Q: Which surface of the target, a helix-turn-helix protein from Actinomycetes, does this 63-residue minibinder cover?

Target: MPHDSGDRPFATEEEAKALASAVRIRILRLCLDTALTNKQIAQRMEMNPATVLHHVRKLVATDFLAAEPARTGARGAKEIPYRATGRSWRIRLEPQFHSTLSKVMVAAFIAEFPEEPEPSTFMRRLGVRLTDAEYTELCDRLSNVLAEYVNRTSSSEPDAKPYSIFTTVHSDNGRERSLPGDTE

Starting binder: SSSIRIIQLLAQLFEAIADFEEFLEDNPGGDGSEETRKMAEAMLKEIRKILAKLMRALAQEQQ

Predicted structure:
């Protein structure tokens, strides 16, 4: 997940645009710890392979996805597996791309959420009122918790399961104390 | 649930349209190439496929 790291140069426009697609975000997540061929990506996403190749090319051109050495497929045809490089975790985006990225990440979450969620799915909704300082502190604490898992070596245990975590703290304008028109 | 599926199909439809718009911006004026034309056709086919899935899901909701 992109975040501000202060010391790194901002992403180029091409790099920012490459991340501005829910489809491309999902491709990166599918290829996180497993290299997949274009055919395998298309099958998992239930998409036309030609359309997937378009997205794969954009991600390879920006080095968010890397081609691995070709391998021989079942019919003797050469197949190119692709793996996420991890650059999308460390990239810094200029503020003008933040709104688009937020929309893209919500769309990617909707696309990934199971149609039939397991009963154990962890779900929380909380409404709060925070000062600017309290908002910053909350976001910092959430970032620190998530960072423990971003840098953690992936479990190799046979019973380890893939999970996705999506977290946001966003404005809730419908709960403003005074809205235009309320005093009328 | 069928409500979650309909929402997901709507999101997929909008994303497929956005992908097509991005492709058109990257290929202004159409260069007349067979490759560009085939990609545009594939993207339109993807949009129609999602729309068909959405229409089937909506039909099931009425039952």
């Amino acid at each position: 997940m992109p975040h501000d790291s202060g010391d790194r140069p901002f992403a180029t426009e091409e790099e920012a645009k490459a991340l501005a697609s829910a489809v491309r975000i999902r491709i990166l997540r599918l290829c996180l710890d497993t290299a997949l061929t274009n055919k395998q990506i298309a099958q998992r996403m239930e998409m036309n392979p030609a359309t997937v190749l378009h997205h794969v090319r954009k991600l390879v051109a920006t080095d968010f996805l890397a081609a691995e050495p070709a391998r021989t497929g079942a019919r003797g045809a050469k197949e190119i597996p692709y793996r996420a490089t991890g650059r999308s975790w460390r990239i810094r985006l200029e503020p003008q791309f933040h709104s688009t990225l937020s929309k893209v990440m919500v769309a990617a979450f909707i696309a990934e959420f199971p149609e039939e969620p397991e009963p154990s799915t962890f779900m929380r909704r909380l409404g709060v009122r925070l000062t600017d300082a309290e908002y910053t502190e909350l976001c910092d604490r959430l970032s620190n918790v998530l960072a423990e898992y971003v840098n953690r070596t992936s479990s190799s245990e046979p019973d380890a399961k893939p999970y996705s975590i999506f977290t946001t703290v966003h404005s809730d304008n419908g709960r403003e104390r005074s809205l235009p028109g309320d005093t009328e | 649930s069928s409500s979650i599926r309909i929402i997901q199909l709507l999101a997929q439809l909008f994303e497929a349209i956005a992908d097509f718009e991005e492709f058109l911006e990257d290929n202004p004026g159409g260069d007349g190439s067979e490759e560009t034309r085939k990609m545009a056709e594939a993207m339109l086919k993807e949009i129609r496929k999602i729309l068909a899935k959405l229409m089937r899901a909506l039909a099931q909701e009425q039952q």

A: It covers the helices bearing the target's R24, H54, H55 and K58, the loop around M47, and the stretch from I110 to E115. Two binder helices supply the contacts. All structures and outcomes here are computed, with each mutation's effect inferred from a predicted interface rather than measured.

Q: What does E46M do in the binder's second helix?

A: Predicted binding is reduced. The binder's E46 rests against the target's M47 and hydrogen-bonds to the backbone of N48. Methionine cannot accept such a bond well, which may explain the loss, though the mutant has no reliable placement to inspect.

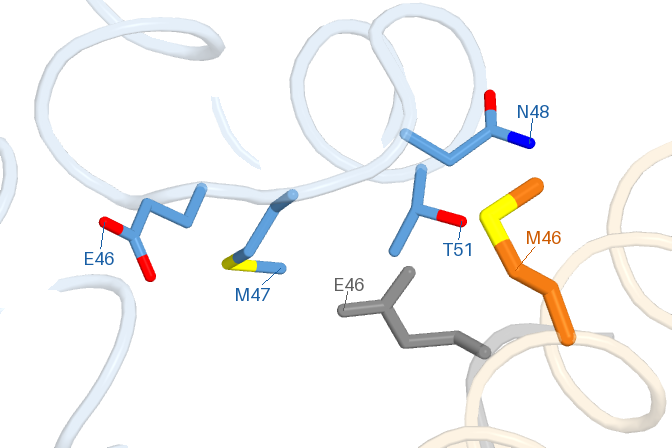
E46M is overlaid on the parent's pose near target E46, M47, N48 and T51, with the old side chain gray, the new one orange and target residues blue. In every panel, a dashed line is a polar contact in that particular model; the text goes by what most predictions agree on, which may be fewer bonds.

Q: And D19R, in the first helix?

A: This also reduces predicted binding. D19 touches and hydrogen-bonds to the target's H55. The mutant's position is uncertain, but a long, positive arginine probably substitutes poorly for a short hydrogen-bond acceptor.

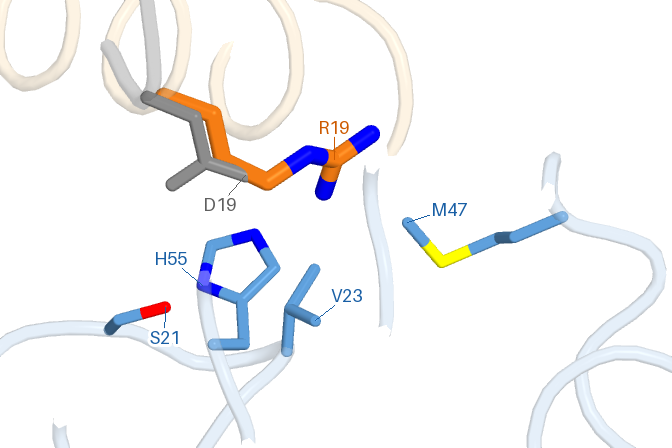
D19R is shown near target S21, V23, M47 and H55.

Q: How does F23Y fare?

A: Predicted binding is essentially unchanged. Either ring lies against the target's H54. The binder's D19 gains a hydrogen bond to target S21, while its E35 loses a salt bridge to R57 and its M39 loses contact with A50. The parent sequence stays.

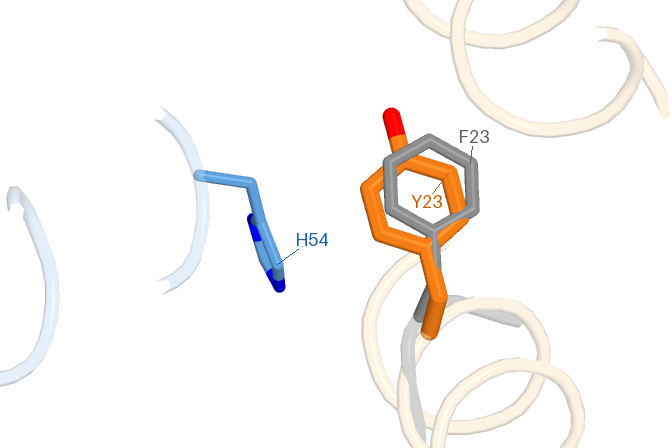
F23Y is shown beside target H54.

Q: What about R5M+Q8I?

A: The pair reduces predicted binding. In the parent, R5 forms a salt bridge with the target's E115, and Q8 leans on I110 while hydrogen-bonding to the backbone of I110 and F113. The mutant cannot be placed with confidence. Both replacements remove polar groups, so either could be responsible.

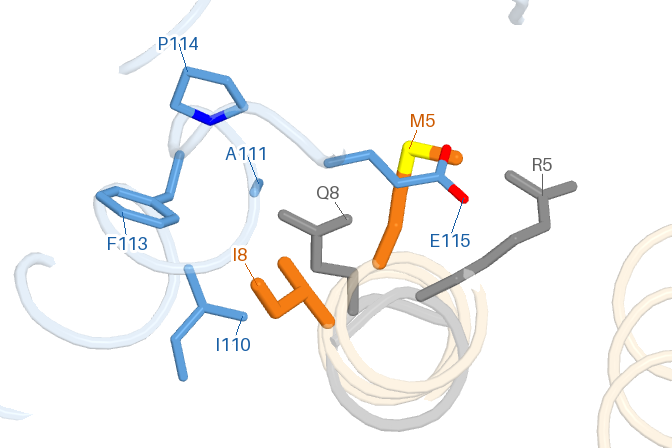
R5M+Q8I is overlaid on the parent's pose near target I110, F113 and E115.

Q: And Q8L+A42R?

A: Again predicted binding is reduced, with no dependable pose. Leucine cannot make Q8's bonds to the target backbone. A42 only grazes the target's N48, A50 and T51, and arginine might crowd them, but the two effects cannot be separated.

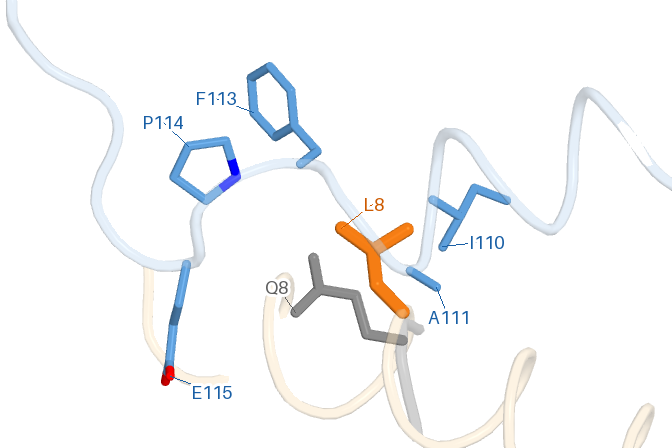
Q8L is overlaid on the parent's pose near target I110, A111 and F113.

Q: What happens with E22A?

A: It leaves predicted binding reduced. E22 forms a salt bridge with the target's R24 and lies against K58. Although the mutant's placement is unresolved, alanine has neither the charge nor the reach to serve this basic patch.

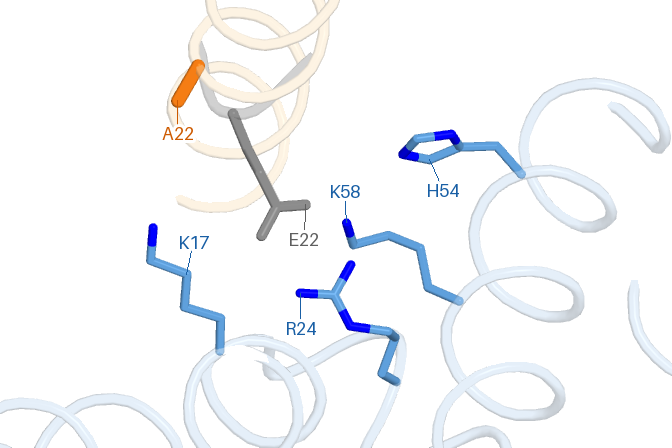
E22A is overlaid on the parent's pose near target R24, H54 and K58.

Q: What does R5V+Q8M give?

A: Reduced predicted binding, and no trustworthy pose. Valine gives up the charge that pairs with target E115, and methionine lacks glutamine's hydrogen-bonding amide. Their separate costs are unknown.

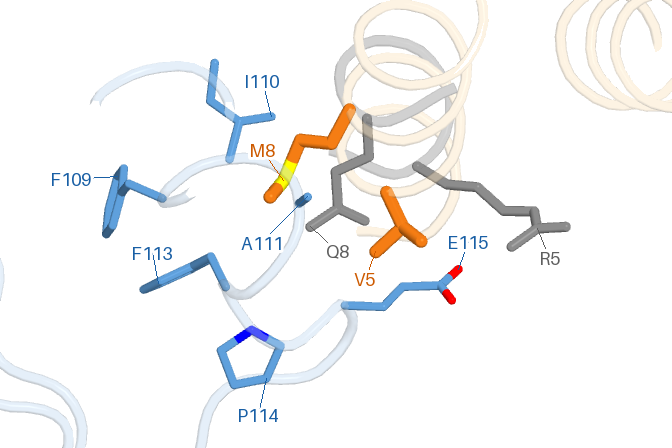
R5V+Q8M is overlaid on the parent's pose near target I110, F113 and E115.

Q: How about I4H+E46M?

A: Predicted binding is reduced here too. I4 just brushes the target's P114 and E115, and the mutant is too uncertainly placed to show what histidine does. E46M was unfavorable alone, so it may account for the result.

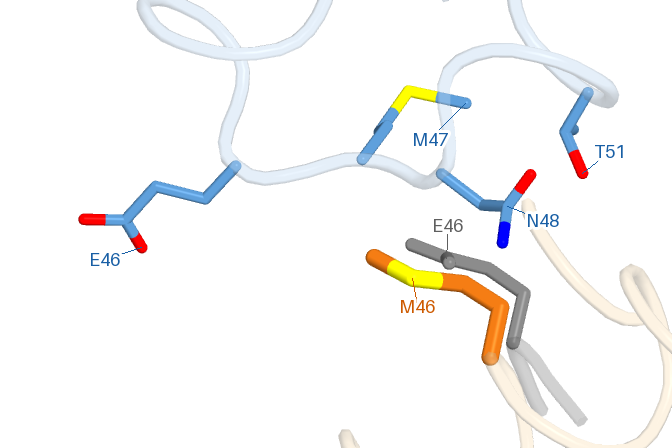
E46M is shown near target E46, M47, N48 and T51.

Q: And I4F+Q8K?

A: Predicted binding is improved. Where isoleucine hardly reached the target, F4 packs against F113 and E115. K8 contacts I110 and A111 and hydrogen-bonds to the backbone of A111 and F113. Lysine plausibly suits the exposed carbonyls at the end of this target helix, although neither mutation can take sole credit. This mutant becomes the parent sequence.

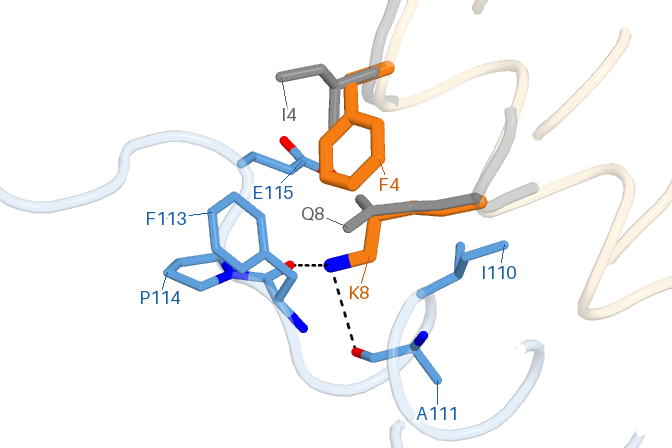
I4F+Q8K is shown against target I110, A111, F113 and E115.

Q: What does K8M do to that parent?

A: Predicted binding is sharply reduced, and the binder no longer settles into a clear position. Methionine is similarly long but lacks the charged tip that bonds to the target backbone. This single mutation suggests that position 8 needs a hydrogen-bond donor, consistent with the earlier hydrophobic replacements there.

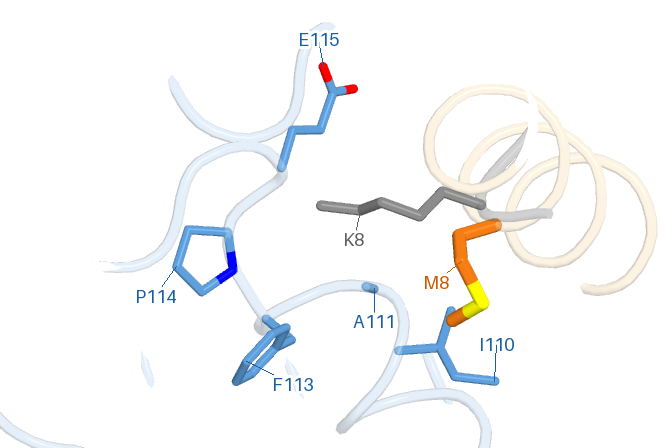
K8M is overlaid on the parent's pose near target I110, A111 and F113.

Q: What about E15R+E46K?

A: Together they greatly reduce predicted binding. The parent's E15 touches the target's S21 and A22, hydrogen-bonding to S21 and the A22 backbone, while its E46 bonds to the N48 backbone. Both acceptors become positively charged donors, a likely mismatch, but no reliable pose shows which matters more.

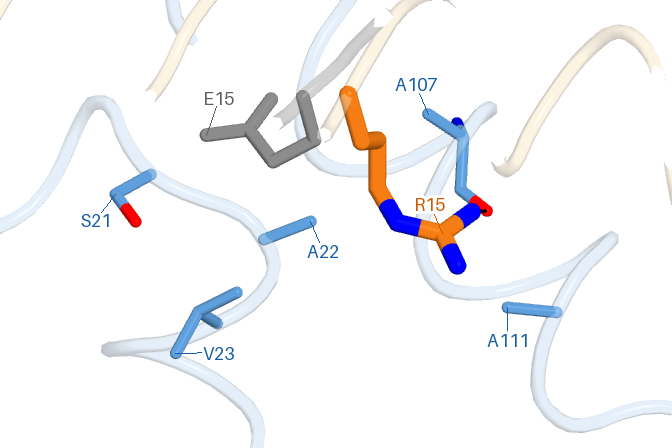
E15R is shown near target S21, A22 and V23.

Q: How does M43F fare?

A: Predicted binding is greatly improved. M43 contacts the target's H54, whereas F43 lies against both H54 and T51, and the binder's E22 gains a hydrogen bond to H54. The broad, rigid ring probably fills this space better than a flexible methionine. M43F joins the parent sequence.

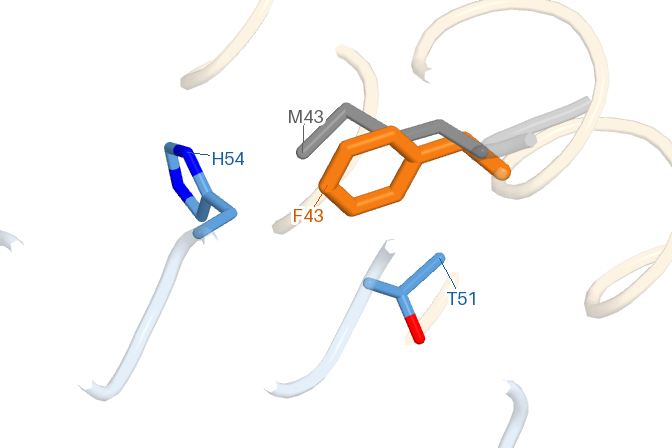
M43F is shown against target T51 and H54.

Q: And D19L?

A: There is a large reduction in predicted binding. Leucine touches the target's V23 and H55 but loses aspartate's hydrogen bond to H55. The binder's E22 also loses its bond to H54, though E15 gains contact with target S21. Taken with D19R, this suggests that a short acceptor matters more here than added hydrophobic contact.

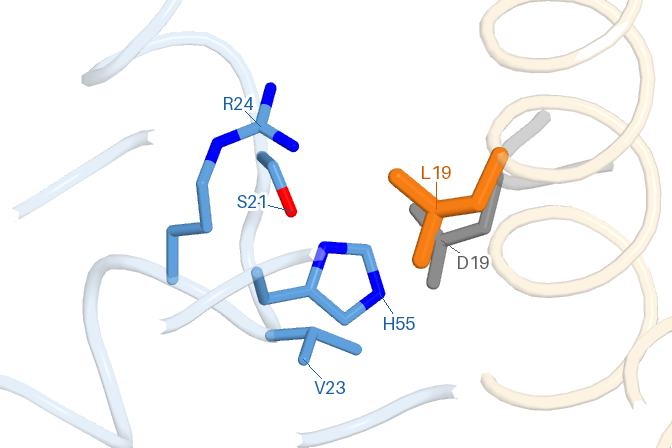
D19L is shown near target S21, V23, R24 and H55.

Q: What does A11T+E46D do?

A: It improves predicted binding. A11 has no consistent target contact, while T11 reaches A107 and I110. The binder's D46 keeps the M47 contact and the N48 backbone bond, packs against N48, and adds a hydrogen bond to T51. The shorter acid may fit this loop better, but the credit cannot be divided.

Elsewhere, the binder's K8 gains a bond to the target's I110 backbone while losing its packing on A111, E15 reaches A107, and D19 bonds to S21. Both mutations enter the parent sequence.

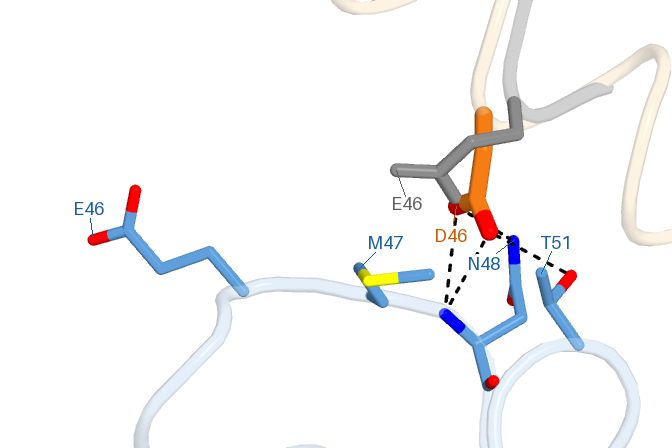
E46D is shown beside target E46, M47, N48 and T51.

Q: And L10A+M39F?

A: Predicted binding stays about the same. Neither leucine nor alanine at position 10 consistently touches the target. F39 keeps methionine's contacts with the target's L53 and H54 and adds A50, while the binder's E22 loses contact with K58. The parent sequence is retained.

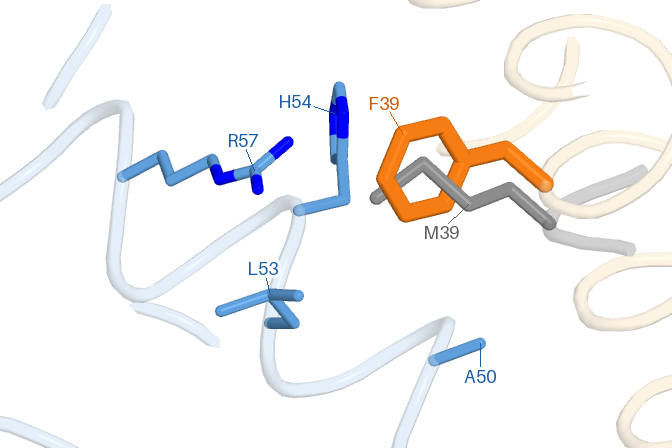
M39F is shown near target A50, L53, H54 and R57.

Q: Which design comes out best overall?

A: The one carrying I4F+Q8K+A11T+M43F+E46D. Its predicted binding is greatly improved over the start, and its interface is modelled with confidence.

Final binder: SSSFRIIKLLTQLFEAIADFEEFLEDNPGGDGSEETRKMAEAFLKDIRKILAKLMRALAQEQQ

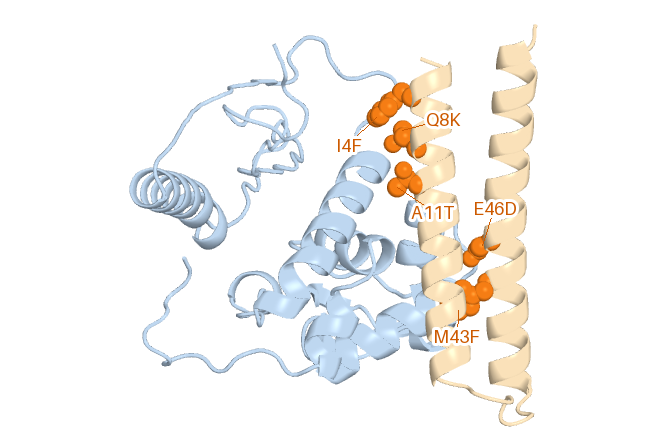
The final complex has the target in pale blue, the binder in pale orange and the side chains that differ from the start as orange spheres.

Q: What does this target want from a binder?

A: The predictions favor polar anchors with snug packing between them. Single mutations support a donor such as lysine at binder position 8 for the target's I110 to F113 backbone, aspartate at 19 for H55, glutamate at 22 for R24, and phenylalanine at 43 against T51 and H54. Position 46 favors an acid facing N48. Aspartate there, F4 and T11 have support only from paired mutations.

The binder's R5, D26, E35 and K53 form salt bridges with the target's E115, K58, R57 and E46, respectively, though none is tested alone. Extra bulk at binder positions 23 and 39 brings no evident gain. The predictions argue against hydrophobic replacements at 8, 19 or 46, trimming 22 to alanine, and reversing the charge at 19, or at 15 and 46 together.